Scientist: What is the target?

Colleague: A response regulator from a Gammaproteobacteria bacterium, possibly just one domain of it. The site spans helical and strand surface, with neighbouring loops.

Scientist: The target sequence is: MTVAAGDTKSVLIVDDDASLRQMLCWAFEDKGYYTWGAGDSASAIDAVRGLSFSFALIDYHLPDGDGLTLMQLLKSHAPRLRLVLMSGDPSTVAAALGGRNAAVTFFEKPVPVLKIDRLFLGKTQA

The starting nanobody, numbered sequentially rather than by an antibody scheme, is: QVQLVESGGGLVQPGRSLRLSCAASGYNISRRTMAWYRQAPGKQRELVASILNERRTYYADSVKGRFTISRDNGKNTVYLQMNSLKPEDTAVYYCNVRNSDYWGQGTQVTVSS

Modelled complex:
């Protein structure tokens, strides 16, 4: 069986909280994902240039910019990358989207790992 | 306390093989992606290989086909079989639990005639 482009269960996790980032990476590893953690936007961009991912889970608040800007940059570099936003402050994200909530997949922290896993797996069929 | 202890480094001639071991204690690595990195003098540390399980492995292009990462979860240990060694493989090799601050102290591999 040929593995789909982007190697099925591979996820980039971007969050500046090192403990939360480790916990999320390990939770997805427990679900069979190859994971890569990045603590800021610059590190996430470097990871996408050097490694291939099928999915990304991105914190809205990052030390060097916001997660929406990062999503746009990553999408332009890796158009097939599926991106999910997370936030501990959903009202700030809603305001930044300005009514375009349907265009961005978003989860409030603490993020539902099982729900996100099901979302990702539902889109991996070729 | 998590400890990762690398062993198996040494001085070898080009074309020879070495097997590195990384024994973990204080932490069960069976569900974690484990990695080997290397750092040559004056260069940045680079990812060499990683393993979650037999179906989820990664190799840097410079070592693909020559190096094999494996694990024995019963011994809580990760291995790096290094075949057809070249002088450019000379480096300190580090074991790491991916996405963590858990690092070994490193083992020196020197490939020289």

How do they meet?

Colleague: Every structure and outcome here is computed, not measured. The binder's Y27 and R32 rest on the target's helical W26, and R32 forms salt bridges with target E29 and D30. Binder T33, L47 and R98 cover the strand residues Y34 and W36, while binder N99 hydrogen-bonds to target E29, T35 and G37. This design is the first baseline.

Scientist: What do S50I, R56Y and Y58L do in CDR2?

Colleague: The mutant ranks worse. Binder S50 hydrogen-bonds to target Y34, R56 pairs with target D7, and Y58 touches target L51. Losing polar contacts may matter, but the mutant has no reliable pose to show it.

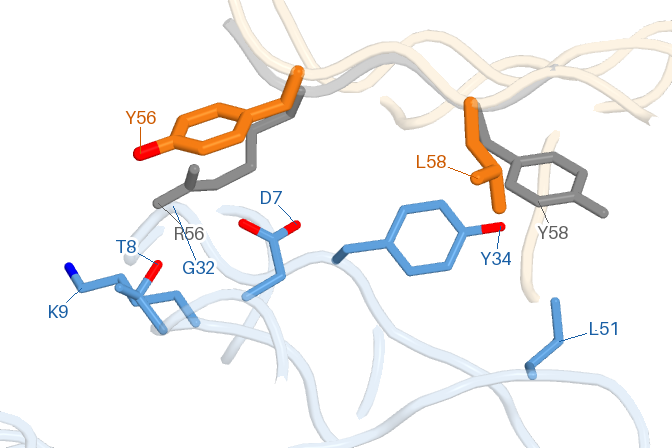
R56Y and Y58L overlaid on the earlier pose near target D7, Y34 and L51, with old side chains gray, new ones orange and target residues blue. Only one of the repeated predictions is pictured each time, with dashes for its possible hydrogen bonds; a bond that most other predictions lack is treated as absent in the text.

Scientist: And Y27V in CDR1, with S50T and Y58V?

Colleague: That comes out ahead in the prediction and becomes the baseline. T50 trades the hydrogen bond to target Y34 for packing on W36, plausibly through its added methyl. V58 touches target V3 instead of L51, V27 loses steady contact with W26, and binder T33 loses a backbone bond to E29. No substitution can take sole credit.

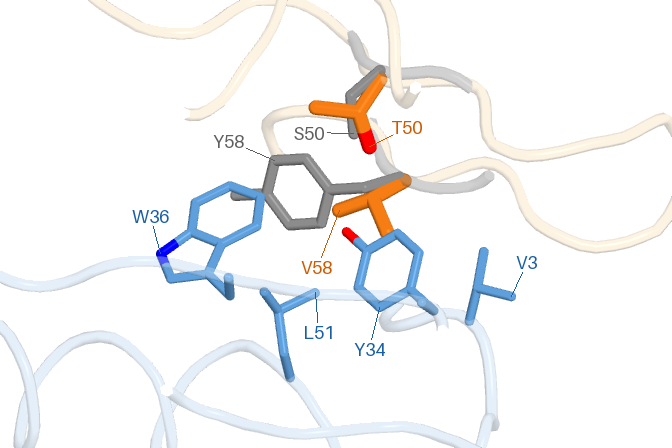
Y58V and S50T near target V3, Y34, W36 and L51, with the old binder overlaid on the new pose.

Scientist: What about L52E and Y59R in CDR2, plus D101Y in CDR3?

Colleague: A large predicted loss. L52 lies against target Y34, while Y59 and D101 only graze target M1 and Q22. A carboxylate may suit that aromatic surface poorly, though the mutant's placement is uncertain.

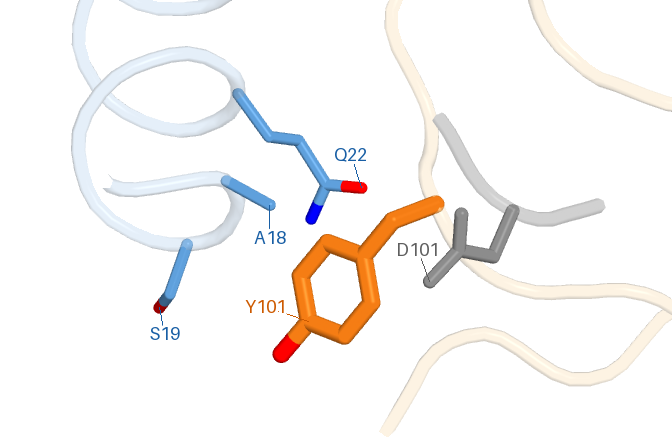
D101Y beside target A18, S19 and Q22.

Scientist: T50R, R55Y and S100D?

Colleague: They rank far worse, without a dependable pose. R55 has no steady contact and S100 just brushes target Q22 and W26. T50 sits on target W36, where a long, charged arginine might not fit.

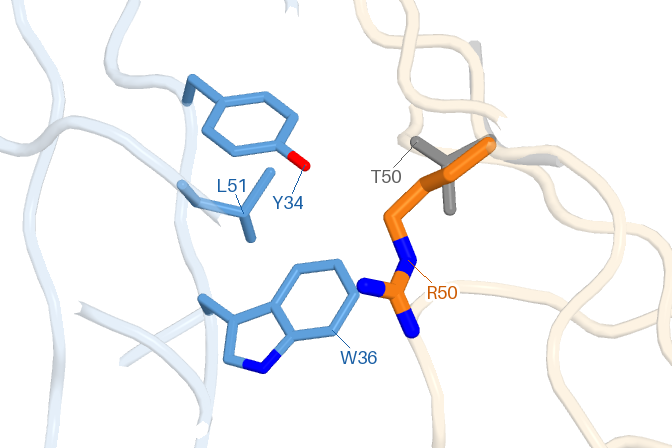
T50R overlaid on the earlier pose near target Y34, W36 and L51.

Scientist: How do R56K, V97Y and R98M fare?

Colleague: Far behind in the prediction. The original residues pack on target T8, W26 and W36, respectively. Disturbing CDR3's contacts with both tryptophans could be costly, but no trustworthy pose emerges to separate the effects.

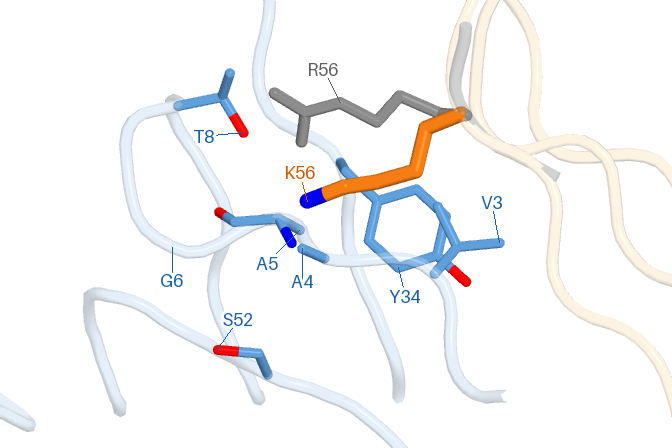
R56K overlaid on the earlier pose near target T8 and Y34.

Scientist: Suppose we combine R31G, T50K and N99D.

Colleague: The predicted loss is large, and the pose unresolved. Glycine gives up R31's salt bridge to target D30, and lysine puts charge where T50 meets W36. N99 hydrogen-bonds to target T35 and the G37 backbone, and aspartate lacks its side-chain donor. Any of these could contribute.

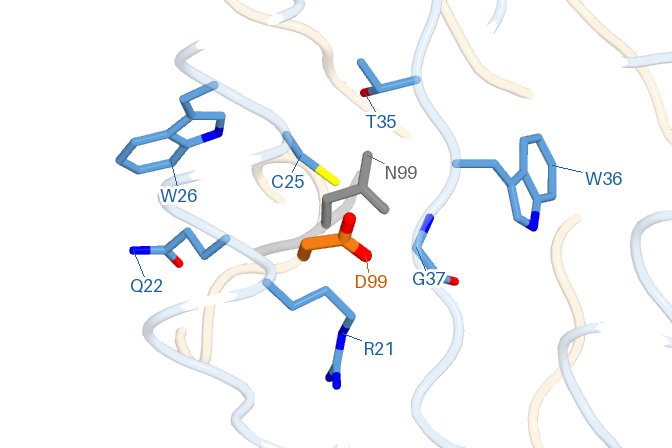
N99D among target C25, W26, T35, W36 and G37.

Scientist: And R31G with L52F and R98H?

Colleague: This mutant ranks worse. It again removes the salt bridge to target D30, and alters the residues lying on target Y34 and W36. Without a credible pose, the blame cannot be assigned.

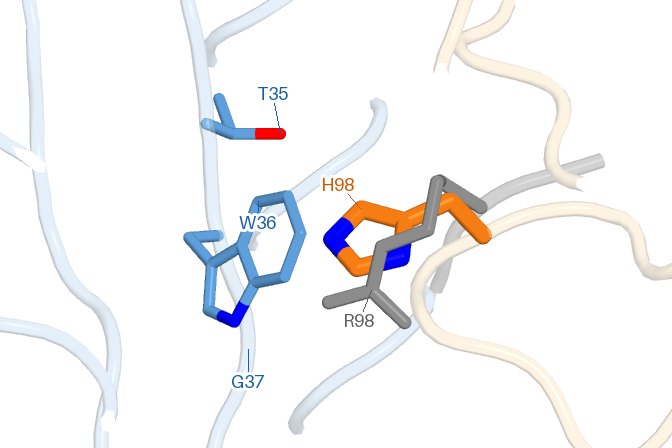
R98H beside target T35, W36 and G37.

Scientist: What does S100G do alone?

Colleague: It gives a predicted gain and joins the baseline. The glycine only brushes target Q22, but its neighbours add hydrogen bonds, R98 to the target's G37 backbone and N99 through its own backbone to W26. Binder V27 now packs on W26, while V58 leaves target V3. Glycine's flexibility may let CDR3 settle more closely.

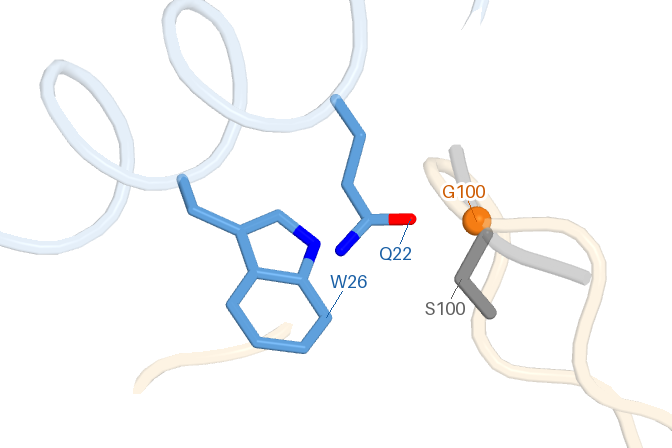
S100G near target Q22 and W26.

Scientist: What happens with R31K, V97P and N99D?

Colleague: They come out far behind, with no convincing pose. R31 touches target D30, V97 packs on W26, and N99 bonds to W26, E29, T35 and G37. Proline could distort the loop, and aspartate could repel E29, but neither is tested alone.

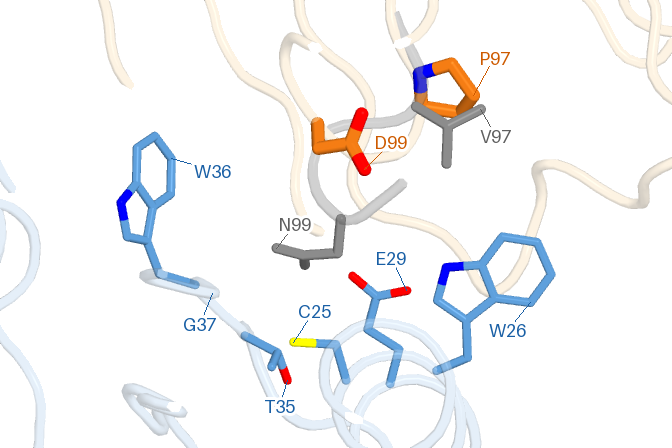
N99D and V97P overlaid on the earlier pose near target W26, E29, T35 and G37.

Scientist: R56M by itself?

Colleague: It ranks far worse and cannot be placed reliably. In this baseline R56 rests against target Y34. Methionine keeps a long chain but drops the guanidinium group, which may be what suits the aromatic ring.

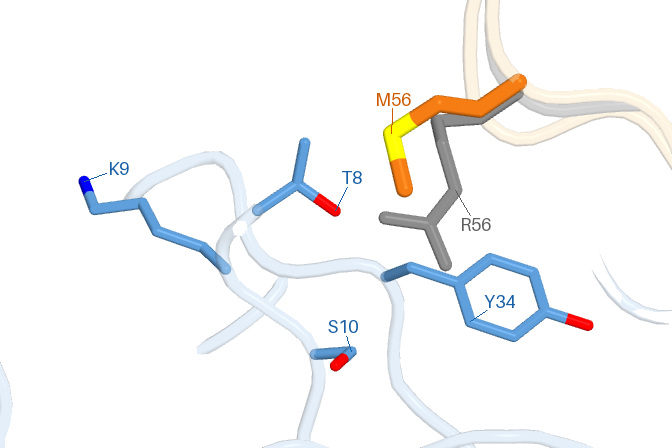
R56M overlaid on the earlier pose near target T8, K9 and Y34.

Scientist: And L52P?

Colleague: A large loss in the prediction. Leucine packs on target Y34, whereas proline hardly reaches it. Its short ring probably covers too little and may also strain CDR2.

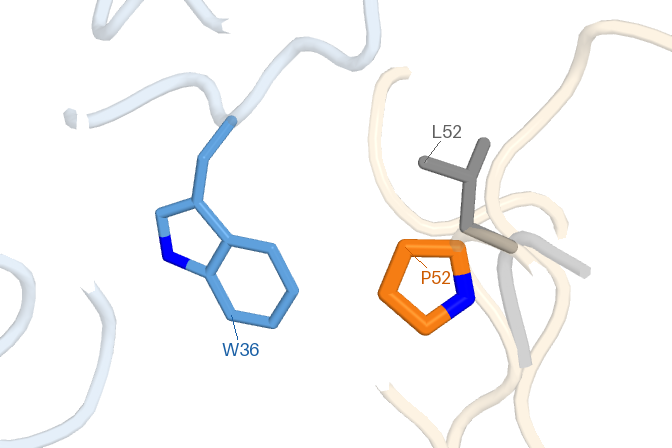
L52P near target W36, with the old binder overlaid on the new pose.

Scientist: What about V27Y, T33F and L52W?

Colleague: The mutant falls far behind, and its pose is uncertain. V27 packs on target W26, T33's backbone bonds to E29, and L52 meets Y34. Enlarging them all together may overcrowd the interface.

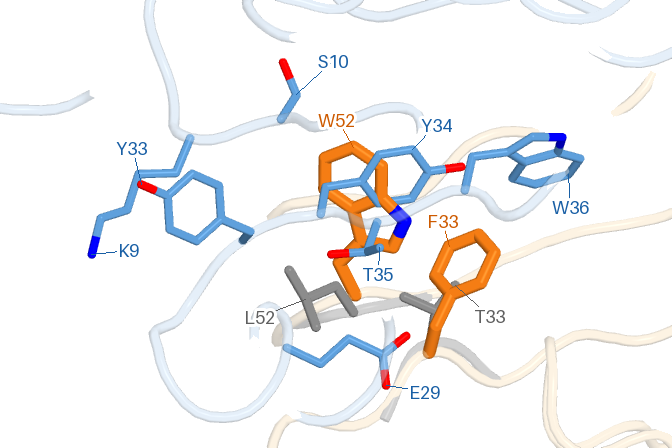
L52W and T33F overlaid on the earlier pose near target E29, Y34 and W36.

Scientist: How does D101R compare?

Colleague: It ranks far worse. The aspartate only grazes target Q22, and the arginine has no steady contact. So small a change in contacts does not explain the result.

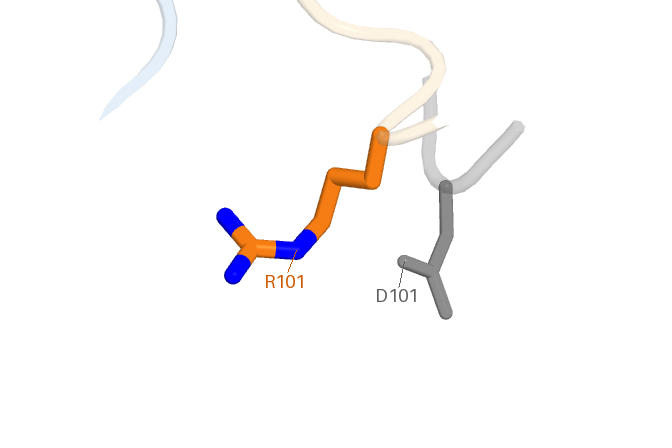
D101R, with no target residue close enough to be drawn.

Scientist: V58M?

Colleague: That is a predicted loss. Valine now touches target L51, and methionine reaches W36 and G50 as well. However, binder Y102 loses its hydrogen bond and packing with target Q22, so the longer side chain may shift the binder at another contact's expense.

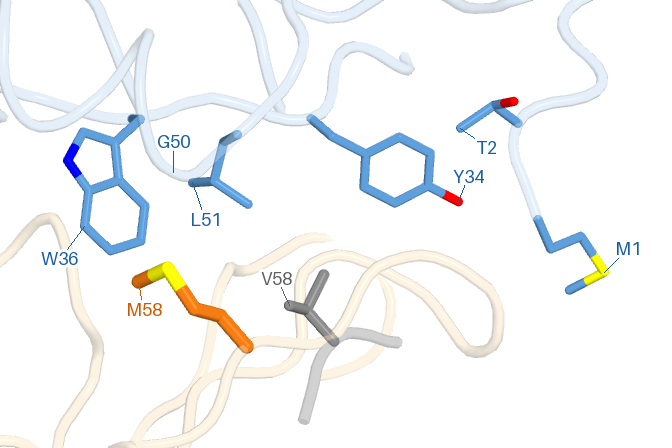
V58M near target W36, G50 and L51.

Scientist: What about L52F alone?

Colleague: It comes out far ahead and enters the baseline. Leucine packs on target Y34, while phenylalanine spans both Y34 and W36. Neighbouring binder N53 also gains packing on target E29 and hydrogen bonds to the backbone of E29 and Y33. The flat ring seems to suit this aromatic patch, which suggests the earlier mutant containing L52F suffers from R31G, R98H or the combination.

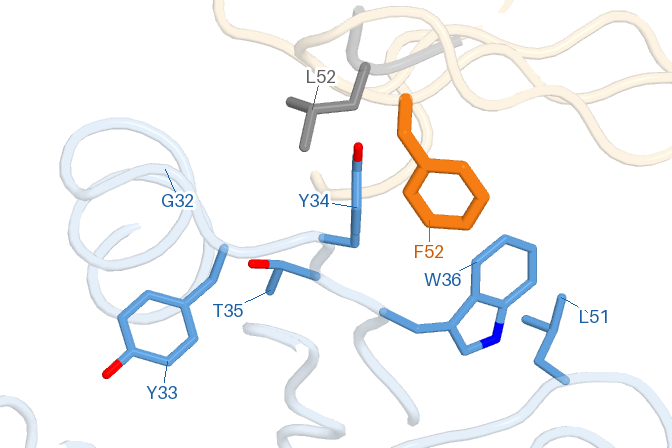
L52F beside target Y34 and W36.

Scientist: And G100Y?

Colleague: The predicted loss is large. Tyrosine packs on target Q22 and W26, which glycine merely skims. Yet binder N53 loses its packing on target E29, V58 leaves L51, and R98 loses its bond to G37. Bulk here may push the binder out of position.

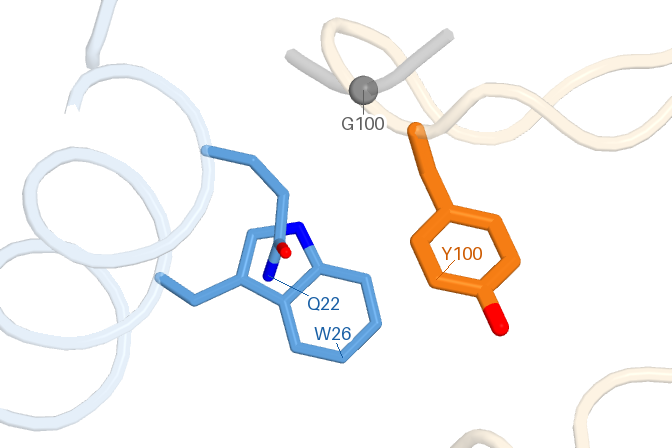
G100Y beside target Q22 and W26.

Scientist: What does Y102L do?

Colleague: It ranks about level, so the baseline keeps tyrosine. Y102 hydrogen-bonds to target Q22 and packs on Q22 and W26, while leucine makes no steady contact. Binder T33 gains a bond to the target's T35 backbone, and N53 shifts its packing from E29 to Y34, which may compensate.

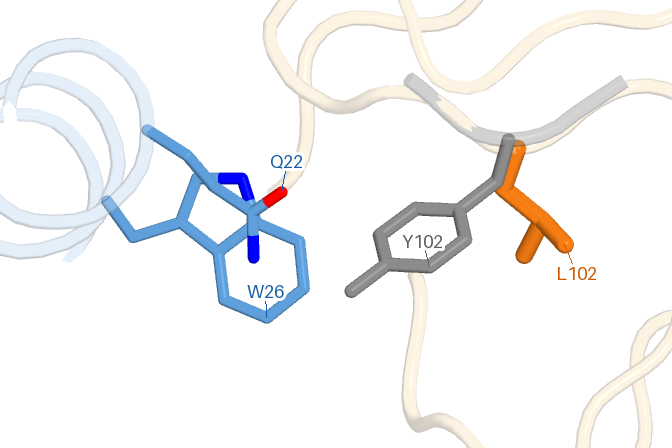
Y102L near target Q22 and W26.

Scientist: And R32E in CDR1?

Colleague: It finishes far behind, with no reliable pose. R32 packs on target W26, bonds to its backbone, and forms salt bridges with E29 and D30. Glutamate would bring negative charge to those acids, so repulsion is a likely cause.

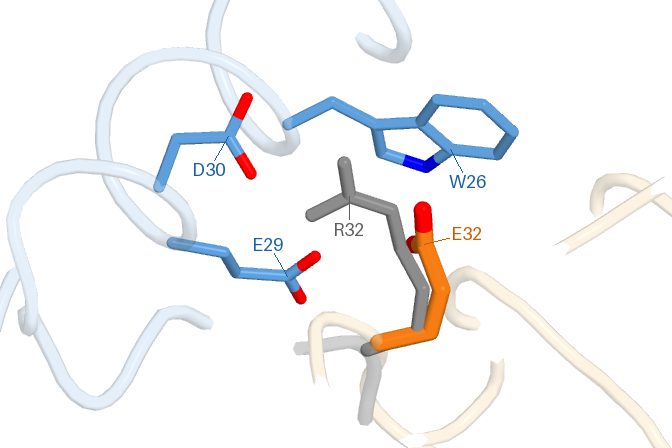
R32E overlaid on the earlier pose near target W26, E29 and D30.

Scientist: Which design is best overall?

Colleague: The one carrying Y27V, S50T, L52F, Y58V and S100G. It ranks far better than the start and has a confidently predicted interface, though whether it really binds is unknown. Its sequence is: QVQLVESGGGLVQPGRSLRLSCAASGVNISRRTMAWYRQAPGKQRELVATIFNERRTVYADSVKGRFTISRDNGKNTVYLQMNSLKPEDTAVYYCNVRNGDYWGQGTQVTVSS

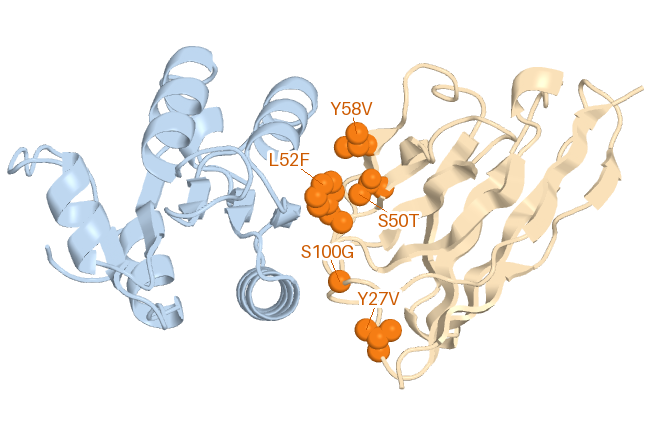
The final complex, with the target pale blue, the binder pale orange and side chains that differ from the start as orange spheres.

Scientist: So what does this target want from a binder?

Colleague: The predictions favor covering its aromatic residues while satisfying the polar groups around them. Target Y34 and W36 take phenylalanine at binder position 52, flanked by L47, T50, R56 and R98. Target W26 takes compact valines at 27 and 97, and the acidic E29 and D30 call for arginine at 32. Binder T33, N53 and N99 supply hydrogen bonds, several to the target's backbone, and glycine at 100 appears to help CDR3 fit.

They disfavor negative charge at 32, proline at 52, methionine at 56 or 58, tyrosine at 100 and arginine at 101. Charge at 50 and aspartate at 99 are also suspect, though seen only in combinations. Y102 looks replaceable, and extra local packing is a poor trade when it costs contacts elsewhere.